User: A phenylalanine on a strand of Aspergillus eukaryotic translation initiation factor 5A sits at the heart of the site this 67-residue minibinder is modelled to cover.

Target: MSDNEVRTHTTFPMTNSDMKKGGHIMIKGRPCKIVEMSTSKTGRHGHAKVHFVGIDIFTGKKLEDIAPSTHTSDVPVVHRAEYRLDGIDDDDEYLLLTDMNGNTKNDVPVPQDDLGLIVKDRLDNGDSSFVTIVSAMGEDACINIREAE

Starting binder: MEYLARGLTPYEKRAFAGYIRAPAEHFMRYQGGSAEDFEAFVRKNPDATMRSFEVHLAWLLRQEARR

Backbone model:
């Protein structure tokens, strides 16, 4: 089993009060980026609660959770890496990528938004490009492309 | 982290060492803390850390069994 597979299917705990906007949290089984958070006390003997608003890093859907500030929540390990863009498979479903060690990675979906159009345009023009792949909890997605200078 | 590894088999100690590296790197990248800050958190939350490791270990063992 490769180190990348082990790293991309991993969580660790953090105390809710230690979380920061821009960090990550598991909500309803989904790896999310924290885009808003607030703390409030409930009642006069109140234990503070943290309200998280997260965006699922793969689907883009908003998810929310509330939990005691002193409890822990699971944090997904999120990995980002650049890959050389070599092409798209015959069915236009997957990117054909090469890592820094020369190993191929061909299981990342072509983005379905404007980024996917840019990827196809760069390939049609014969441009050398690198893509950024985000990985967490066994899922991968292309989130950016840049020119190879 | 030797104190968390007490009572683990040699296999489990190696698995823990492999497990904990990625959380440490993630913490430093996204939380802005040092490796020492992460180690202090683990020391203060040993039961939660070991529960997370046990979930990871069960997943590893399932993947190895399917090969």

Binder Tyr19 rests on target Thr10 and hydrogen-bonds to the Thr11 backbone, while binder Thr49 grazes target Pro13. Would Tyr19 to Phe with Thr49 to Gln strengthen the predicted grip?

Reply: All structures and outcomes here are computed, not measured. No, the predicted grip is far weaker, with no reliable placement on the target. Losing the tyrosine hydroxyl may contribute, but this design cannot separate the mutations.

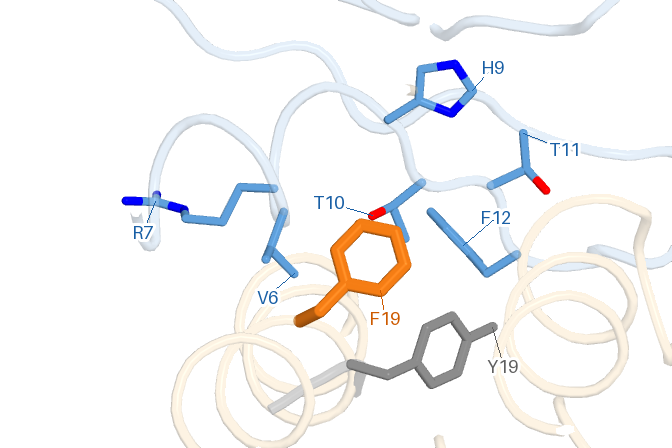
Tyr19 to Phe overlaid on the parent's pose, with the old side chain gray, the new one orange and target residues, including Thr10 and Thr11, blue. The close-ups each come from a single predicted structure, whose polar contacts are dashed; only those that persist from model to model count as bonds in the text.

User: Binder Phe41 and Ala48 touch target Met14 and Pro13, respectively. Does Phe41 to Leu with Ala48 to Asn make a weaker predicted binder?

Reply: Yes, a far weaker one is predicted. No convincing complex forms, so contacts cannot show which mutation is responsible.

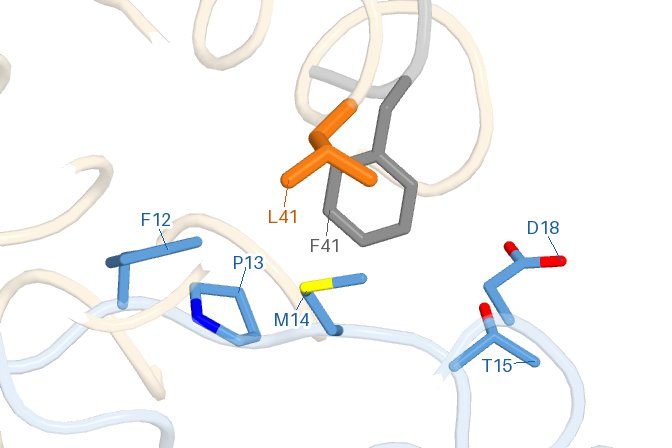
Phe41 to Leu overlaid on the parent's pose, near target Pro13 and Met14.

User: If we make Phe41 to Ser alone, replacing that helix 2 ring against target Met14, do we lose predicted affinity?

Reply: Yes, predicted affinity falls sharply, and the binder's position becomes uncertain. Serine is probably too small and polar to cover the methionine.

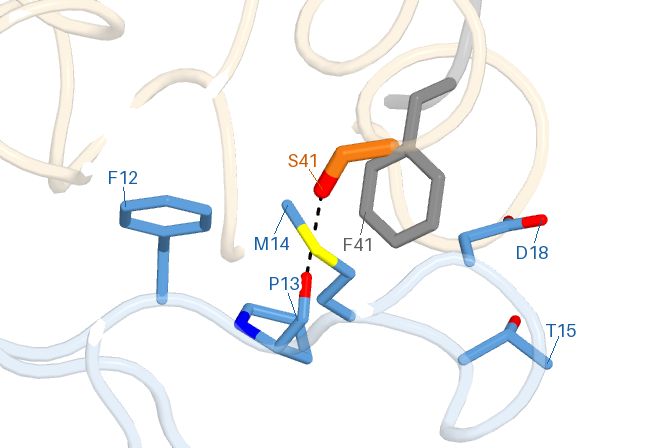
Phe41 to Ser beside target Pro13, Met14 and Asp18.

User: Binder Gln31, in helix 1, also leans on target Met14. What's Gln31 to Asn likely to do to binding?

Reply: It is predicted to enhance it, and this design becomes the parent. Asn31 keeps the Met14 contact and adds a backbone hydrogen bond with target Lys20, perhaps because the shorter amide allows a closer fit. Binder His56 also bonds to the target's His9 backbone, although binder Arg21 nears the similarly charged target Arg7.

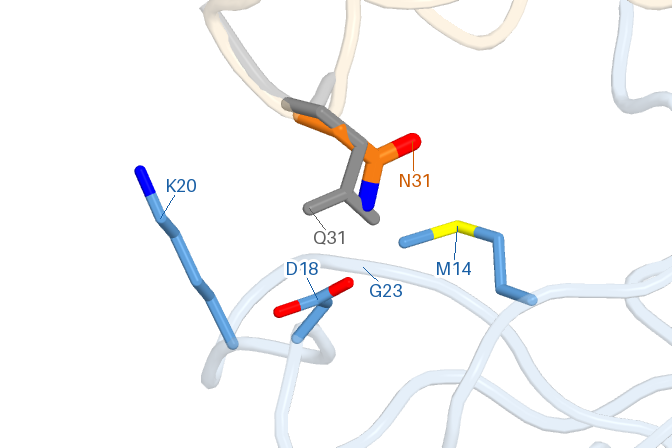
Gln31 to Asn beside target Met14 and Lys20.

User: In this parent, binder Phe41 touches target Pro13 and Met14. Would Phe41 to Ser strengthen the modelled grip here?

Reply: No, the modelled grip weakens greatly, again without a dependable pose. Asn31 apparently cannot make up for the missing hydrophobic bulk.

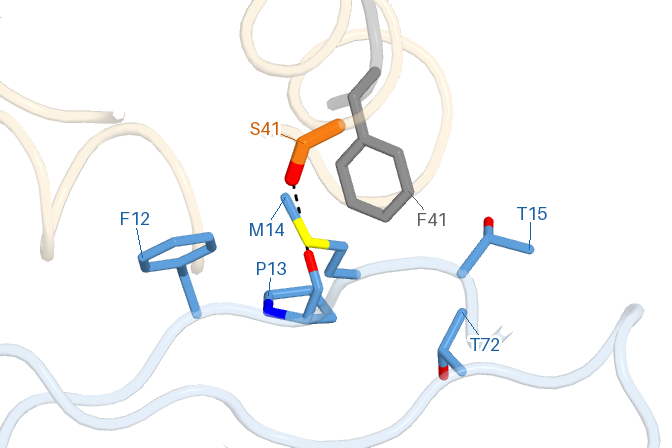
Phe41 to Ser beside target Pro13, Met14 and Thr72.

User: Does Tyr19 to Phe with Phe41 to Ile weaken predicted binding? The old residues meet target Thr10 and Thr11, and Pro13 and Met14, respectively.

Reply: No, predicted binding is stronger, and both mutations carry forward. Phe19 loses the hydrogen bond and only brushes the threonines, while Ile41 lies against target Met14 and Asp18. Binder Lys44 gains a salt bridge to Asp18, and binder Asn45 reaches target Thr15 and Thr72, though binder Ala22, Asn31 and His56 shed contacts. Isoleucine may let helix 2 and the following loop settle closer.

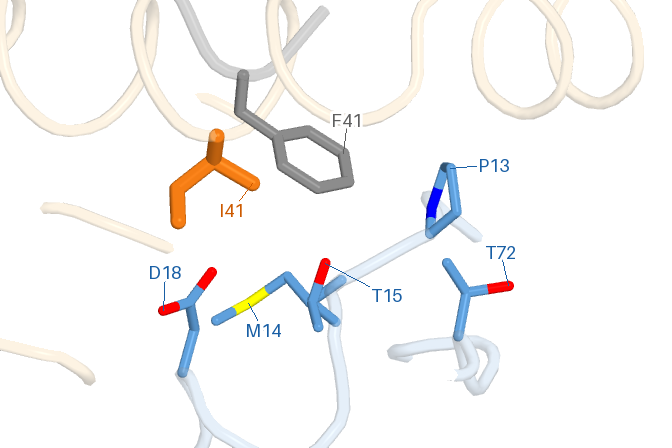
Phe41 to Ile beside target Met14, Thr15 and Asp18.

User: If we make Phe19 to Tyr, restoring the hydroxyl where the ring skims target Thr10 and Thr11, do we lose predicted affinity?

Reply: No, we gain predicted affinity, and this is the new parent. Tyr19 recovers its Thr10 packing and Thr11 backbone bond, the likely source of the gain. Binder Ala22 regains target Val77, while binder Glu25 loses its salt bridge to target Arg7. Only Ile41 distinguishes this design from the earlier Asn31 parent, so it earns credit too.

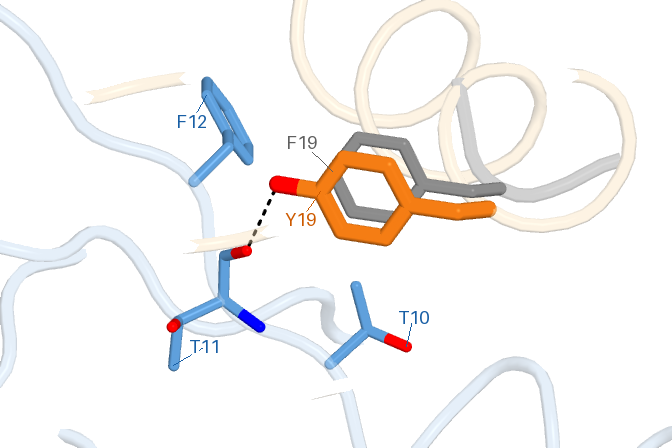
Phe19 to Tyr beside target Thr10, Thr11 and Phe12.

User: Binder Pro23 nestles among target Thr10, Phe12 and Val77. Binder Tyr30 touches target His24 and Val78 and hydrogen-bonds to Arg80. What's Pro23 to Ala with Tyr30 to Phe likely to do?

Reply: It is expected to diminish binding greatly. No trustworthy pose emerges. The loss of proline's snug ring, tyrosine's hydroxyl or both could be responsible.

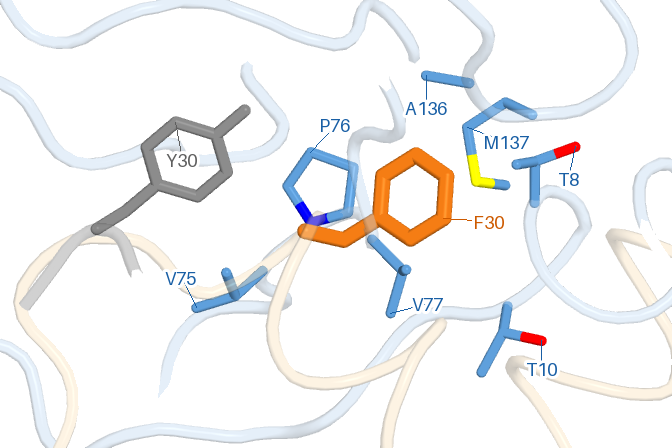
Tyr30 to Phe overlaid on the parent's pose, with target Thr10, Val75 and Val77.

User: Binder Ala22 sits against target Arg7 and Val77. Would Ala22 to Phe strengthen the predicted grip?

Reply: No, predicted binding stays roughly where it is, and the parent stands. The ring touches target Asp3, Val6 and Arg7 but leaves Val77. Binder Arg21 and Glu25 gain salt bridges while Asn31 loses its bond to target Lys20, so the changes may cancel.

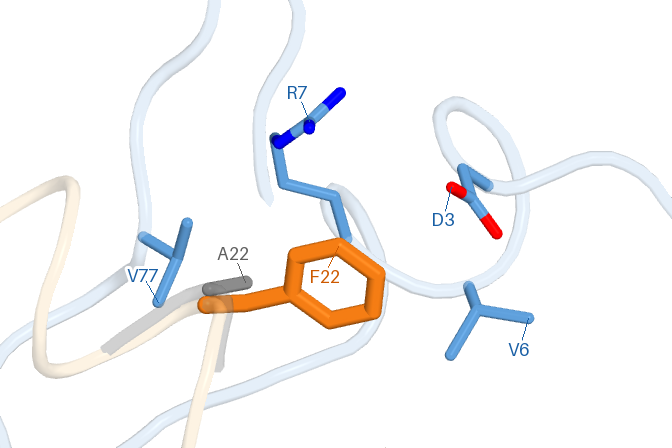
Ala22 to Phe among target Asp3, Val6, Arg7 and Val77.

User: In helix 3, binder Thr49 grazes target Pro13, and binder His56 hydrogen-bonds to target Thr10. Does Thr49 to Val with His56 to Thr weaken modelled binding?

Reply: Yes, it is modelled as far weaker. Val49 reaches target Phe12, but Thr56 makes no lasting contact, and binder Tyr19 loses its backbone bond. Threonine may be too short to replace histidine, though neither mutation is isolated.

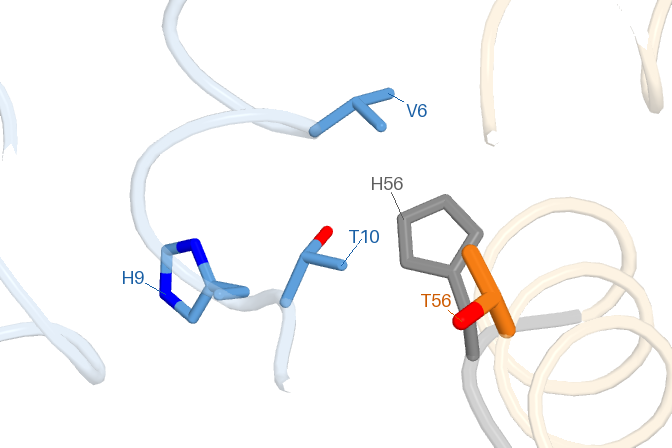
His56 to Thr near target Val6, His9 and Thr10.

User: Binder Phe27 covers target Met14, and binder Lys44 touches target Thr15 and pairs with Asp18. If we make Phe27 to Tyr and Lys44 to Glu, do we lose predicted affinity?

Reply: Yes, predicted affinity falls. Tyr27 still covers Met14, but Glu44 disengages and neighbouring Asn45 loses its contacts. Repulsion from target Asp18 is a plausible cause, although the added hydroxyl could also matter.

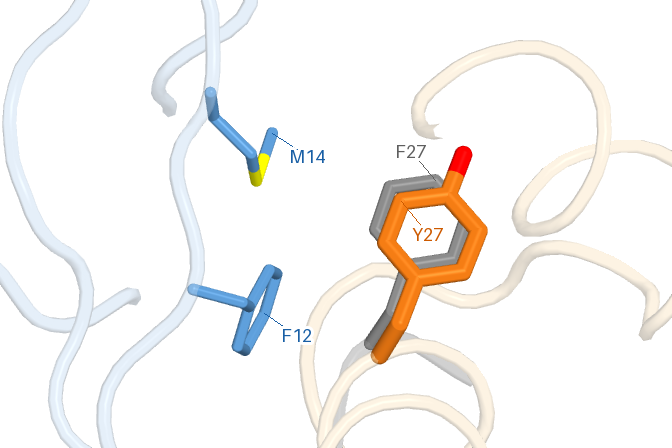
Phe27 to Tyr beside target Phe12 and Met14.

User: Binder Arg29 just reaches target Arg80, while binder Ile41 presses on target Met14 and Asp18. What's Arg29 to Gly with Ile41 to Val likely to do?

Reply: The prediction is greatly diminished binding. Neither new residue holds a contact, the binder shifts, and its bond to target Lys20 disappears. Glycine may loosen helix 1, and valine may be too short to reach Met14.

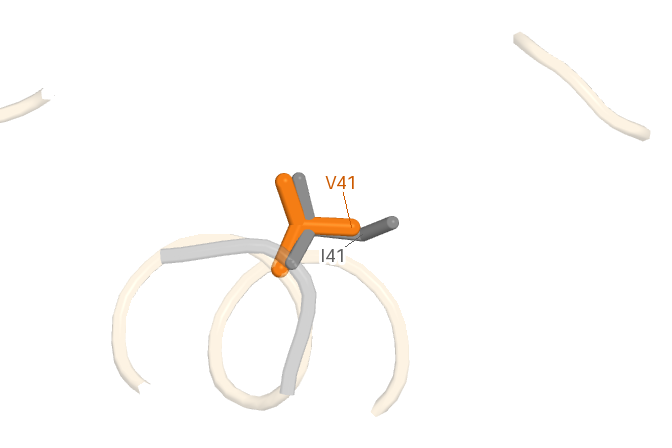
Ile41 to Val with the old binder overlaid on the new pose and no target residue near enough to draw.

User: Binder Trp59 lies across target Met1, Val6 and His9, whereas binder Thr49 hardly meets target Pro13. Would Thr49 to Tyr with Trp59 to Val strengthen the computed grip?

Reply: No, the computed grip weakens. Tyr49 contacts target Phe12 and Pro13, bonding to the latter's backbone, but Val59 finds no stable partner and binder Tyr19 loses its hold. The gains seem insufficient to replace these contacts.

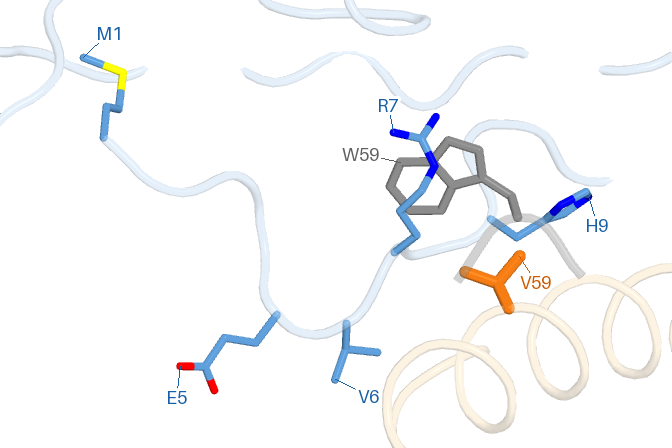
Trp59 to Val near target Met1, Val6 and His9.

User: Binder Tyr30 engages target His24, Val78 and Arg80. Asn45, in the binder's loop, hydrogen-bonds to target Thr15 and touches Thr72. Does Tyr30 to Ser with Asn45 to Arg weaken predicted binding?

Reply: Yes, predicted binding is far weaker, with no credible docking. Serine lacks the ring's reach and arginine may crowd the loop, but their effects cannot be separated.

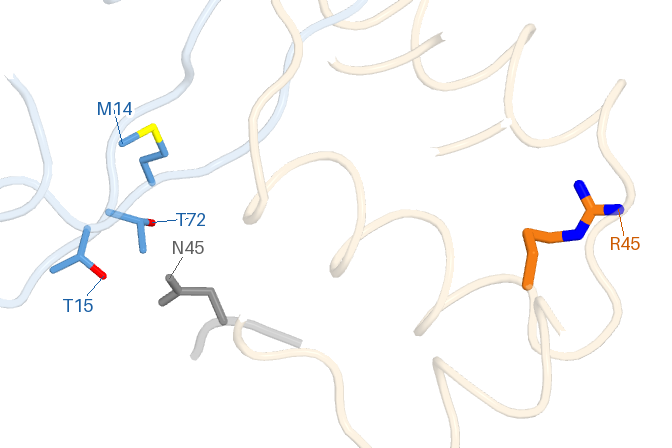
Asn45 to Arg overlaid on the parent's pose, near target Met14, Thr15 and Thr72.

User: Binder Ala48 rests on target Pro13. If we make Ala48 to Gln, do we lose predicted affinity?

Reply: No, predicted affinity is about the same, and the parent stays. Gln48 keeps Pro13 and adds target Thr72, suggesting spare room but little reward for filling it.

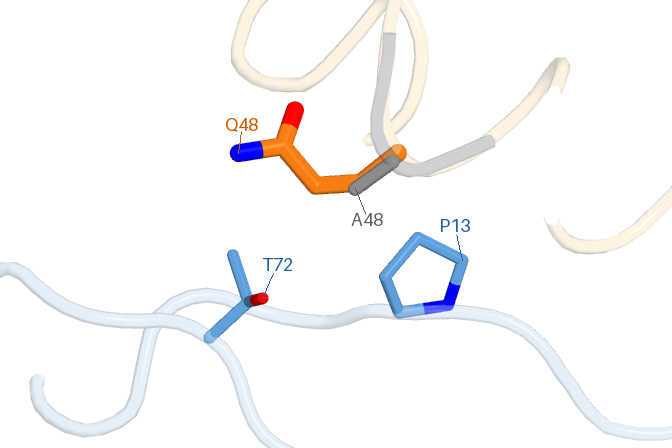
Ala48 to Gln beside target Pro13 and Thr72.

User: What's Ala22 to Glu likely to do, given the alanine's contacts with target Arg7 and Val77?

Reply: It is predicted to diminish binding severely, leaving no well-defined complex. Since phenylalanine is tolerated, charge is a likelier problem than size. A carboxylate may sit poorly against Val77 or near target Asp3, despite Arg7.

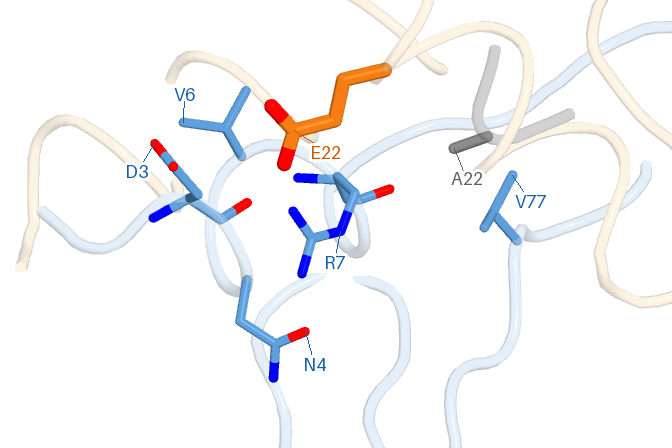
Ala22 to Glu overlaid on the parent's pose, near target Asp3, Arg7 and Val77.

User: Which design is best overall, and what does this target want?

Reply: The best carries Gln31 to Asn and Phe41 to Ile. It is predicted to bind far better than the start, with a confidently modelled interface.

Final binder: MEYLARGLTPYEKRAFAGYIRAPAEHFMRYNGGSAEDFEAIVRKNPDATMRSFEVHLAWLLRQEARR

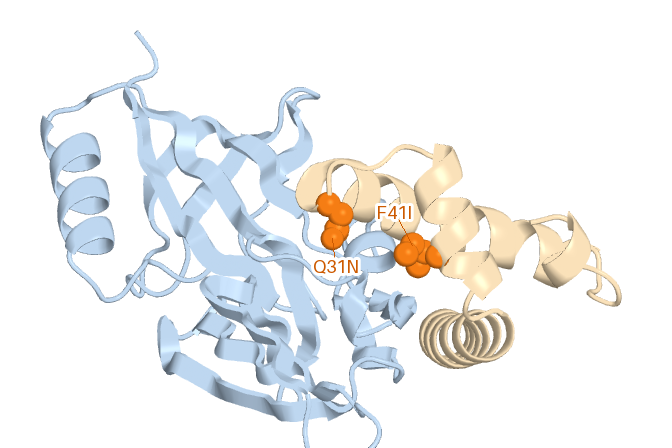
The final complex, with the target pale blue, the binder pale orange and the changed side chains, Asn31 and Ile41, as orange spheres.

The predictions favor close packing over target Phe12, Met14 and Val77, supplied by binder Pro23, His26, Phe27, Phe38 and Ile41, although His26 and Phe38 are supported by contacts alone. Position 41 seems to need a well-shaped hydrophobe, with isoleucine faring best. Binder Trp59 adds a broad ring against the target's N-terminal end.

Around this core, they favor polar pairings from binder to target: Tyr19 to Thr11 and Asn31 to Lys20, each backed by a single mutation, and, less certainly, Tyr30 to Arg80, Lys44 to Asp18, Asn45 to Thr15 and His56 to Thr10.

In the binder, the predictions argue most clearly against serine at 41 and glutamate at 22. Paired mutations also caution against an acid at 44 and against shrinking Pro23, Tyr30, Ile41, His56 or Trp59. Phenylalanine at 22 and glutamine at 48 fit, but their new contacts bring no predicted gain.